# Fitting a minibinder to a haloacid dehalogenase

This site on a haloacid dehalogenase from Gammaproteobacteria posed a mixed chemical problem. Its helices and loops present hydrophobic side chains, which tend to hide from water, alongside arginines, whose positive charge needs either water or a polar partner. A 67-residue minibinder had to accommodate both.

Target sequence: MRLIIFDIDGTLVSGASSEARFARFLWQQGALGLRQLAAFAWFTLRYLPRFGRHVMQKNKAYLSGHSERHIADLATRFVAEVLPEVLSPAVVERLRHHQQAGDRVVLLSGTPQFIADALAEALEVREAIGARCCTENGVFTAAPPRRHPYGPTKIDAAETLAAHAKLPLDEAVAFGDSINDAYLFRVVGEAIAVEPDRRLSREAVGAGWEIITGQASPMA

Starting binder sequence: SINLSEKQKKLIDYVTNEAANFLSYVFGIPFETDKEIASKFNIGGDYDQDDLDDYLDEVMDDPDFWN

In silico complex, binder last:
């Protein structure tokens, strides 16, 4: 039994990120009003000096004013109605194979926790760690996320998952697609690069990591 | 330093393009940007992205960048 760690965006979900797709879903549901859009713009201006090029990754202000419970319900619908058509069949097959082998499958992603949780439930995965968005009294605020697993901070999140599973991280298997996953890849027992970006491809060849195609459905 | 405003312009252009790509995607308005989407919320164009990312990270770590 090993810990098997899957990234979501670019690995399980192809094309546009799960978060971008969720924001579009919110727009289609009438849940992005002028307040959310203004908060999104204001966050970008206010936090550009602090986060620089990463300001858009940190910008969760489109959630501000929504109840945590309502967003979780919308995320469940989103995962059921939108994501199935954009999941990578090859990667899902690898996930199911590990589940049938009795391995401990987990999700680890920079996408908001409520998206990661909804996808984990749909895939019958016991645990997922995503970005912890800020709330006050059960309502999202425009503050930056309190925990955002990305790059080196994915290692801290992976250690948490390993501790919960009581399995060694240095024997784990990790699936990812970008150079931001390389930090995790260097500390696990086996790394699998799914249609990796140019920088991850270069490191995967040098390190002998497996490279697979995730081949998604045509975009339409 | 001598090219500080140029560095700030590149960062602003990058962030503006990212915001436009995101909003265009959200509203369903066609916007002929690249179709290669990183795994992040951040929807970046491919302008030798690795070089731009390295440059912006170096510039943003400079405490004098905004002064």
């Amino acid at each position: 039994m090993r810990l098997i760690i899957f990234d979501i965006d670019g690995t399980l979900v192809s094309g546009a990120s799960s978060e971008a797709r969720f924001a579009r879903f919110l727009w289609q549901q009438g849940a992005l009003g002028l307040r959310q859009l203004a908060a999104f713009a204001w966050f970008t201006l206010r936090y550009l000096p602090r986060f620089g090029r990463h300001v858009m990754q940190k910008n969760k202000a489109y959630l501000s004013g929504h109840s945590e419970r309502h967003i979780a319900d919308l995320a469940t619908r989103f995962v059921a109605e939108v994501l199935p058509e954009v999941l990578s069949p090859a990667v899902v097959e690898r996930l199911r194979h590990h589940q049938q082998a009795g391995d401990r499958v987990v999700l680890l992603s920079g996408t908001p926790q409520f998206i990661a949780d909804a996808l984990a439930e749909a895939l019958e995965v016991r645990e997922a760690i995503g970005a912890r968005c800020c709330t006050e009294n059960g309502v999202f605020t425009a503050a930056p996320p309190r925990r955002h697993p990305y790059g080196p901070t994915k290692i801290d999140a992976a250690e948490t998952l390993a501790a919960h599973a009581k399995l060694p991280l240095d024997e784990a298997v990790a699936f990812g697609d970008s150079i931001n996953d390389a930090y995790l890849f260097r500390v696990v027992g086996e790394a699998i690069a799914v249609e990796p970006d140019r920088r991850l491809s270069r490191e995967a060849v040098g390190a002998g990591w497996e490279i697979i195609t995730g081949q998604a459905s045509p975009m339409a | 330093s001598i090219n500080l405003s140029e560095k700030q312009k590149k960062l602003i252009d990058y962030v503006t393009n990212e915001a436009a790509n995101f909003l265009s995607y959200v509203f369903g308005i066609p916007f002929e940007t690249d179709k290669e989407i990183a795994s992040k919320f951040n929807i970046g164009g491919d302008y030798d992205q690795d070089d731009l990312d390295d440059y912006l990270d170096e510039v943003m770590d400079d405490p004098d960048f905004w002064n």

All structures and binding effects described here were computed, and none was measured. Each trial mutated the best design so far, called the parent, and was compared with it.

## Trial 1: p.Asp50Glu + p.Asp53Ala

The p.Asp50Glu + p.Asp53Ala variant showed greatly improved predicted binding and became the parent. In the binder's third helix, Asp50 had formed a salt bridge with target Arg198 and rested against target Arg199. The longer Glu50 kept the bridge and hydrogen-bonded to the backbone of Arg198, despite lying against the target's like-charged Asp197. Binder Ala53 replaced a salt bridge to target Arg53 with simple packing. The pose also shifted, so neither mutation could take the credit alone.

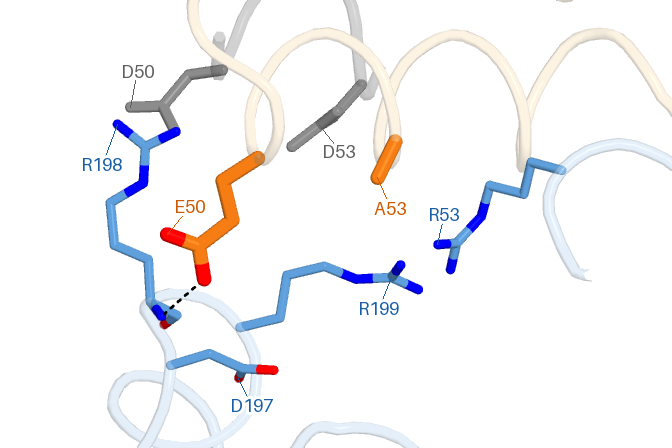
The p.Asp50Glu + p.Asp53Ala sites with the old binder laid onto the new pose, showing old side chains in gray, new ones in orange, and target Arg53, Asp197, Arg198 and Arg199 in blue. These views use one predicted model apiece and draw its polar contacts as dashes; the text goes by what most predictions agree on, which may be fewer bonds.

## Trial 2: p.Asp54Val

It would seem that p.Asp54Val left predicted affinity about where it was, so the parent stayed. Valine preserved this third-helix position's packing against target Arg199 but lost the salt bridge to it, and binder Asp48 lost its bridge to target Arg198. These ion pairs may have been worth little more than the cost of pulling their charges from water.

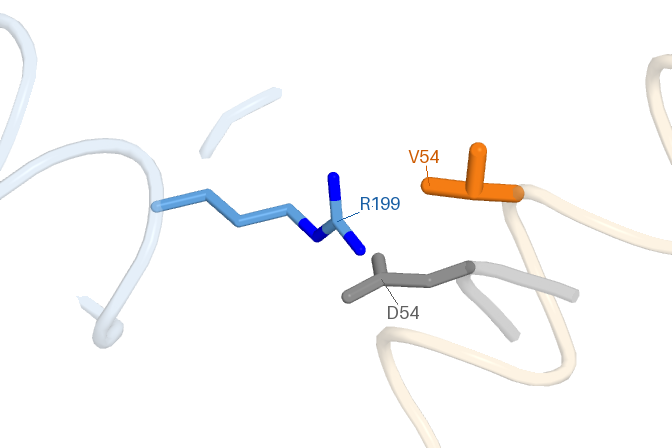
The p.Asp54Val site beside target Arg199.

## Trial 3: p.Asp54Glu

Due to p.Asp54Glu, the modelled interaction was reinforced, and the mutation was carried forward. Binder Glu54 still lay against target Arg199, but its salt bridge moved to target Arg202. Since removing the charge with valine had made little difference, the likely benefit was reach: an extra methylene let the carboxylate find a better-placed partner.

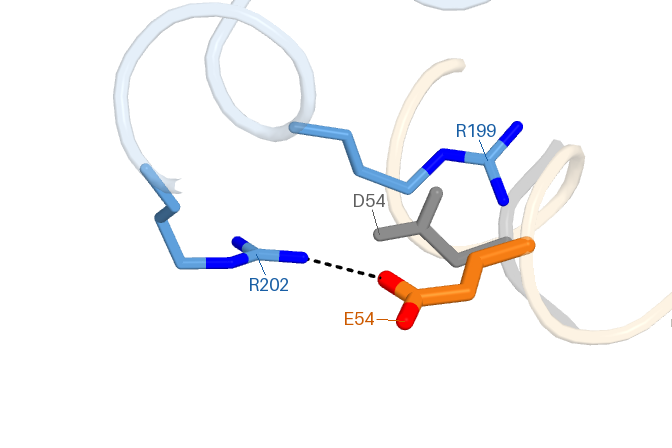
The p.Asp54Glu site with target Arg199 and Arg202.

## Trial 4: p.Asp48Glu + p.Glu50Arg

The computed binding call for p.Asp48Glu + p.Glu50Arg was a loss, and the pair was dropped. Binder Asp48, in a loop, and Glu50 had both formed salt bridges with target Arg198. Afterward, Glu48 had no lasting contact and Arg50 only grazed that arginine. Binder Tyr25 also lost its hydrogen bond to target Arg21, and new polar contacts from binder Glu54 and Trp66 did not compensate. A positive charge beside the target's arginines was a plausible culprit, though it was not tested alone.

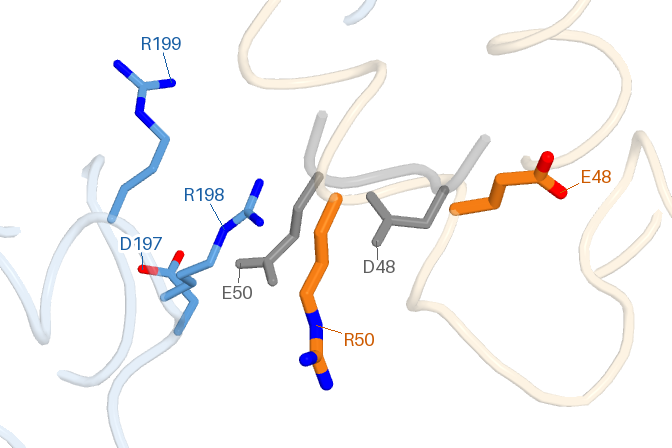
The p.Asp48Glu + p.Glu50Arg sites with target Asp197, Arg198 and Arg199.

## Trial 5: p.Ala53Glu

Our calculations indicated that p.Ala53Glu was roughly neutral toward complex formation, so alanine stayed. Glutamate kept the packing against target Arg53 and added a salt bridge to it. Binder Met60 also met target Gly52, and binder Trp66 hydrogen-bonded to the backbone of target Pro49. The extra contacts brought no clear benefit, suggesting that this position did not need a charge.

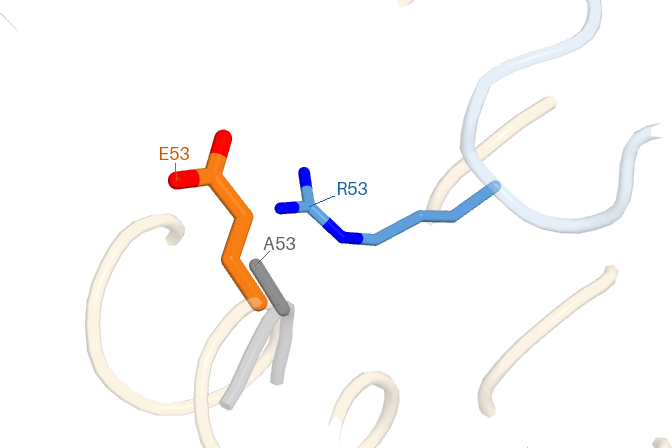
The binder's p.Ala53Glu site beside target Arg53.

## Trial 6: p.Asn42Gly

Built from the parent, the p.Asn42Gly variant was predicted to be neither clearly stronger nor weaker, and was not kept. This binder loop position had no persistent contact with the target as either residue. Glycine allows the backbone more freedom, but here that apparently mattered little by itself.

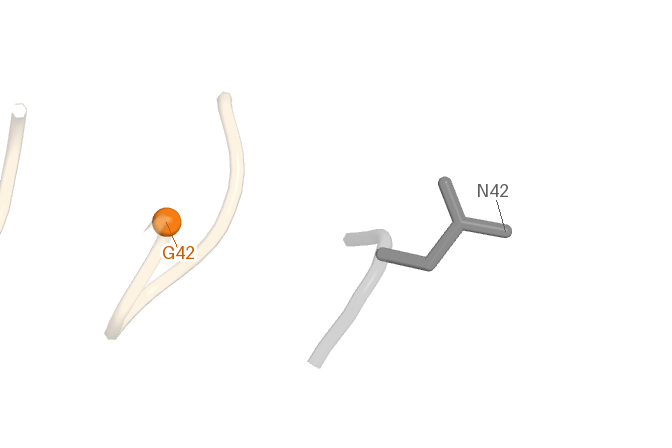
The p.Asn42Gly site, with the old binder laid onto the new pose and no target residue close enough to draw.

## Trial 7: p.Glu18Ser

The p.Glu18Ser variant showed essentially unchanged predicted binding, and the parent stood. In the binder's first helix, Glu18 had leaned on target Met56, and the much smaller serine did likewise. That contact seemed to require neither a long side chain nor a negative charge.

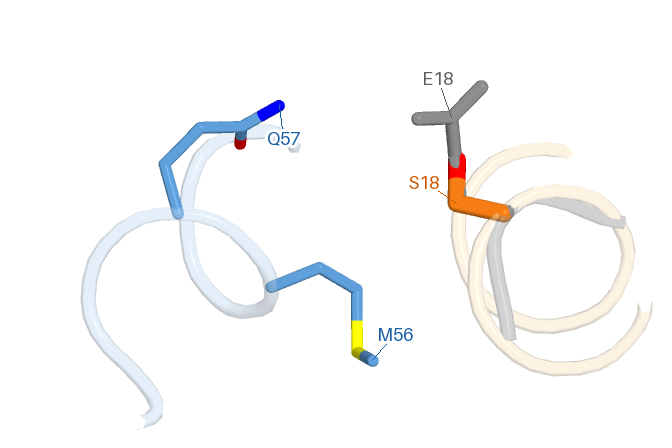
The p.Glu18Ser site with target Met56 and Gln57.

## Trial 8: p.Asp51Ile

It would seem that p.Asp51Ile left computed affinity much as it was, and aspartate was retained. This third-helix residue had formed a salt bridge with target Arg198, which isoleucine merely brushed. Binder Asp48 and Glu50 paired with the same arginine, which may have made Asp51 dispensable.

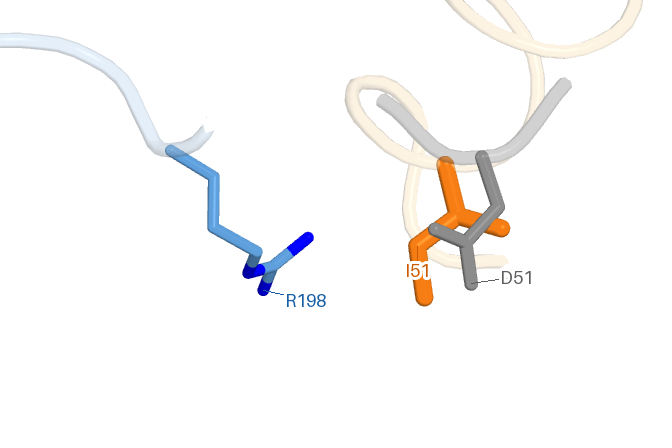
The p.Asp51Ile site beside target Arg198.

## Trial 9: p.Phe27Met + p.Ala53Tyr

Due to p.Phe27Met + p.Ala53Tyr, the predicted interaction was severely undermined, and neither mutation was kept. In the binder's first helix, Met27 touched target Trp27 and Leu37 as phenylalanine had, while binder Tyr53 still lay against target Arg53. Elsewhere, despite some added packing, binder Tyr14 and Tyr25 lost their hydrogen bonds to target Arg53 and Arg21, respectively, and binder Glu50 lost its bridge to target Arg198. Losing a flat ring at one site, adding bulk at the other, or both may have disturbed the wider fit.

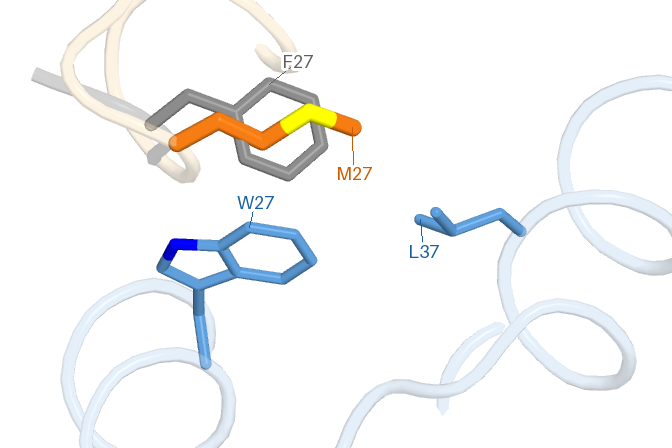
The binder's p.Phe27Met site with target Trp27 and Leu37.

## Trial 10: p.Tyr14Glu

The predicted binding call for p.Tyr14Glu was a heavy loss, so tyrosine stayed. Tyr14, in the binder's first helix, had both packed against target Arg53 and hydrogen-bonded to it. With glutamate, the binder could not be placed reliably on the target. An acid might look like a natural partner for arginine, but charge apparently could not replace a broad ring with a well-positioned hydroxyl.

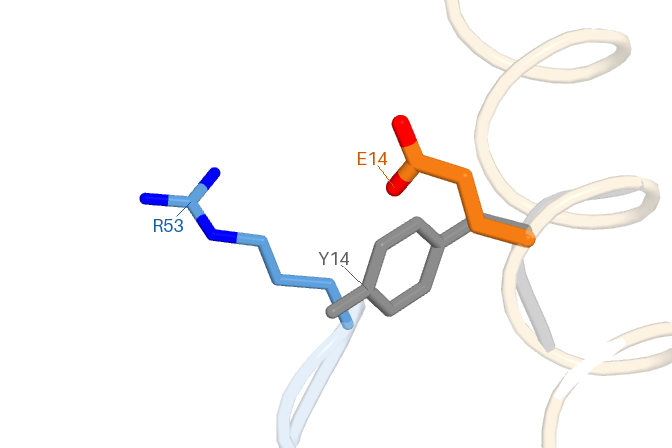
The p.Tyr14Glu site beside target Arg53.

## Trial 11: p.Phe22Asn + p.Glu54His

Our calculations indicated that p.Phe22Asn + p.Glu54His strongly disfavored complex formation, and the parent remained. Phe22, in the binder's first helix, had covered target Ala20, Ala23 and Phe40, a nonpolar patch poorly suited to a small, polar asparagine. Histidine, usually uncharged, removed the acid that had paired with target Arg202. No dependable pose emerged, and the damage could not be divided between the mutations.

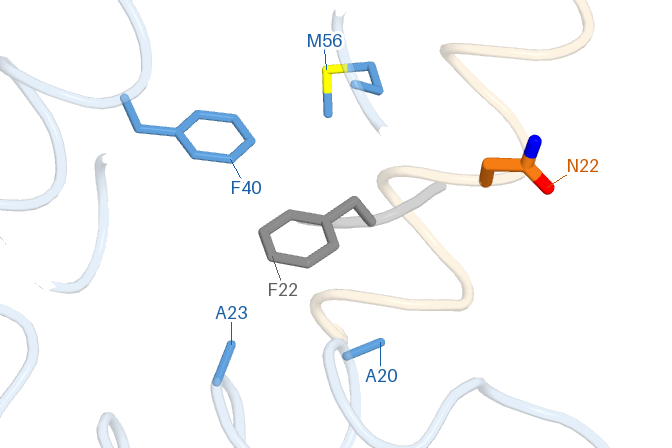
The p.Phe22Asn site, with the variant laid onto the parent's pose, near target Ala20, Ala23, Phe40 and Met56.

## Trial 12: p.Leu11Gln

The p.Leu11Gln variant was built from the parent and was predicted to be by far the weaker binder, so it was set aside. Leu11, in the binder's first helix, had nestled against target Leu48, Gly52 and Arg53. With glutamine, the binding geometry became uncertain. The side chains are similar in size, so the likely problem was putting a polar amide where branched hydrocarbon had fitted.

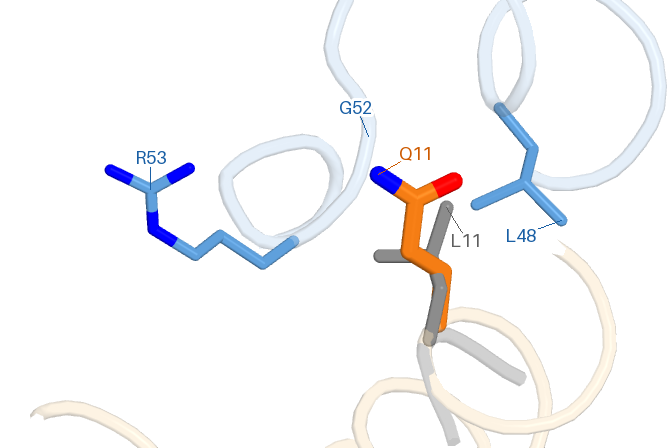
The p.Leu11Gln site with target Leu48, Gly52 and Arg53.

## Trial 13: p.Leu11Ile + p.Glu50Arg

The p.Leu11Ile + p.Glu50Arg variant showed sharply reduced predicted binding and was discarded. It gave no trustworthy pose from which to read contacts. Isoleucine branches closer to the backbone than leucine and may have fitted poorly against target Leu48 and Gly52, while binder Arg50 again reversed the charge facing target Arg198. Either or both could have been responsible.

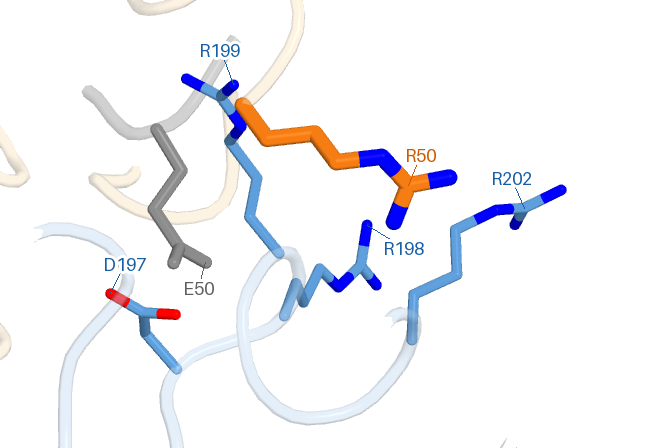
The p.Glu50Arg site with target Asp197, Arg198, Arg199 and Arg202.

## Trial 14: p.Ile12Trp

It would seem that p.Ile12Trp left expected affinity about level, and the parent was unchanged. Ile12, in the binder's first helix, had only skimmed target Leu48, whereas tryptophan lay against target Leu45 and Leu48. This position probably sat at the rim of the interface, with room for bulk but little reward for it.

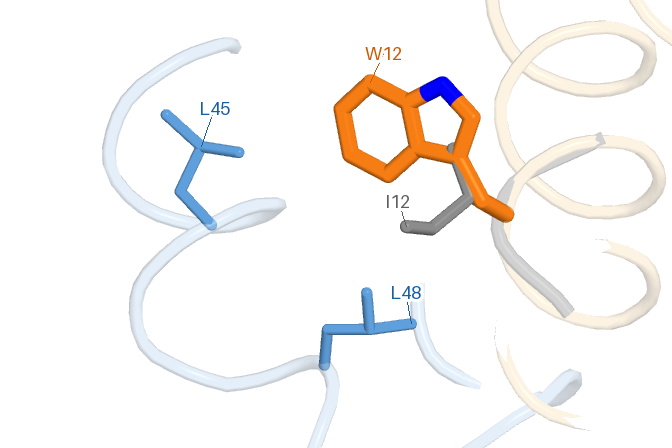
The p.Ile12Trp site with target Leu45 and Leu48.

## Trial 15: p.Tyr14Met + p.Asp48Ser

Due to p.Tyr14Met + p.Asp48Ser, the modelled interaction was badly undermined, and the pair was rejected. Methionine removed the ring and hydroxyl that had engaged target Arg53, and serine removed a charge that had paired with target Arg198. The resulting complex was too uncertain to interpret. The outcome agreed with the importance of binder Tyr14 in trial 10, although the loop mutation may have contributed.

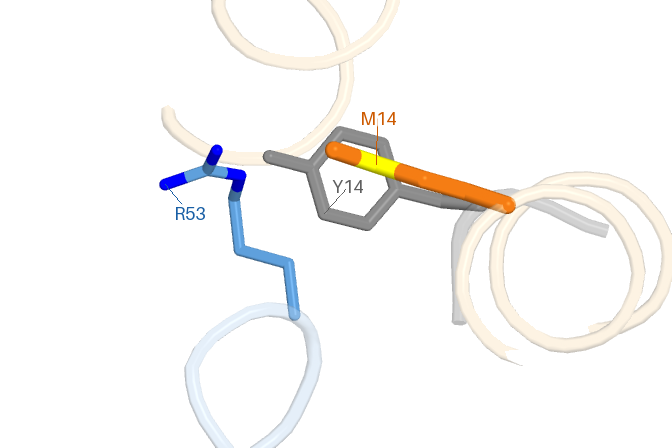
The p.Tyr14Met site beside target Arg53.

## Trial 16: p.Asp34Leu + p.Asn42Gly

The computed binding call for p.Asp34Leu + p.Asn42Gly was a gain, and this variant became the parent. Neither binder position 34, in the second helix, nor loop position 42 held a steady contact with the target before or after. Binder Tyr25 even lost a backbone hydrogen bond to target Arg24, so the contacts did not explain the result. Because p.Asn42Gly alone had been neutral, Leu34 seemed to matter, by itself or together with glycine, perhaps because leucine favors a helix more than aspartate does.

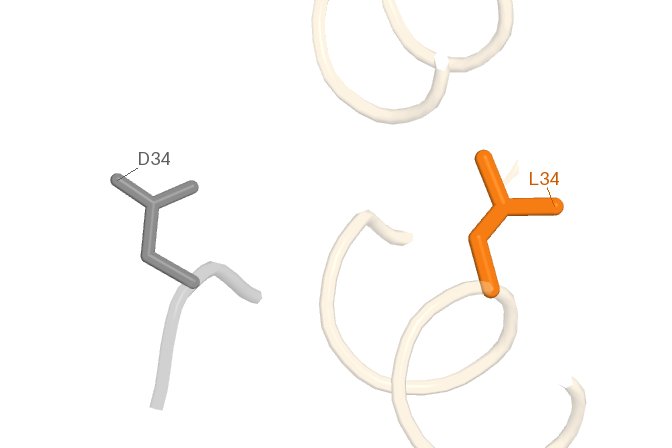
The p.Asp34Leu site, with the old binder laid onto the new pose and no target residue near enough to show.

## Trial 17: p.Phe27Met + p.Leu56Glu

Our calculations indicated that p.Phe27Met + p.Leu56Glu strongly disfavored complex formation, so the parent was kept. Binder Met27 again preserved contact with target Trp27 and Leu37. In the binder's third helix, Leu56 had rested on target Arg53. Glutamate kept that contact, added salt bridges to target Arg53 and Arg199, and hydrogen-bonded to target His54.

However, the pose shifted. Binder Glu18 left target Met56, binder Tyr25 lost its hydrogen bond to target Arg21, and binder Asp48 lost its bridge to target Arg198. Attractive local contacts may have come at the expense of the overall fit. Both variants carrying p.Phe27Met fared far worse, but neither isolated it.

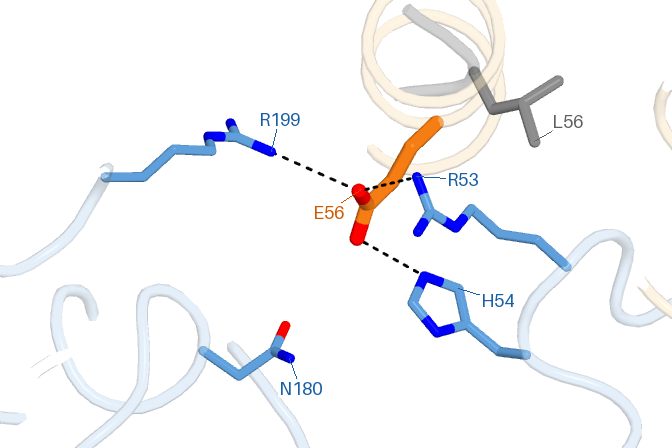
The p.Leu56Glu site with target Arg53, His54, Asn180 and Arg199.

## What this target wants from a binder

The best design came from trial 16 and was predicted to bind far better than the start, with a confidently modelled interface. It carried p.Asp34Leu + p.Asn42Gly + p.Asp50Glu + p.Asp53Ala + p.Asp54Glu.

Final binder sequence: SINLSEKQKKLIDYVTNEAANFLSYVFGIPFETLKEIASKFGIGGDYDQEDLAEYLDEVMDDPDFWN

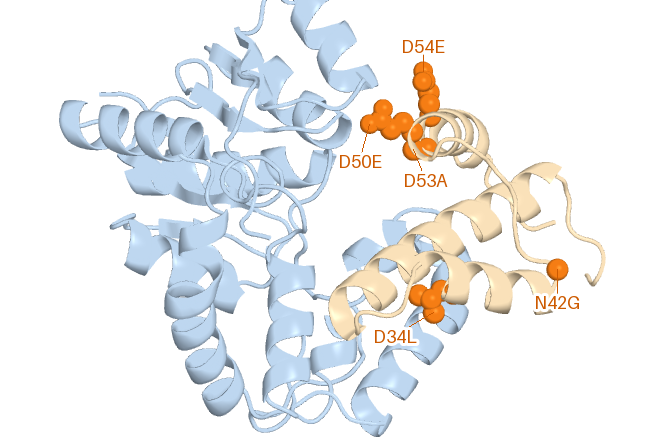
The whole final complex, with the target in pale blue, the binder in pale orange, and side chains that differ from the start as orange spheres.

The predictions favored a hydrophobic and aromatic face on the binder's first helix. The clearest cases were Leu11, against target Leu48, Gly52 and Arg53, and Tyr14, offering its ring and hydroxyl to target Arg53. Paired mutations also suggested keeping binder Phe22 and Phe27 on their nonpolar patches. Binder Val15, Ala19, Tyr25 and Val26 completed this face but were never varied.

On the third helix, the predictions favored acids with enough reach: binder Glu50 toward target Arg198, and binder Glu54 toward target Arg202. Alanine sufficed at binder position 53, and leucine remained the safer choice at 56. Away from the interface, binder Leu34 with Gly42 was preferred, while the single mutations at positions 12, 18 and 51 made little difference.

The predictions argued against a polar residue at binder position 11 and against losing the tyrosine at 14. Less directly, they warned against arginine at 50 and against removing the rings at 22 and 27. They also gave no reason to add salt bridges for their own sake, since a charge appeared to help only when it reached a suitable partner and left the rest of the interface in place.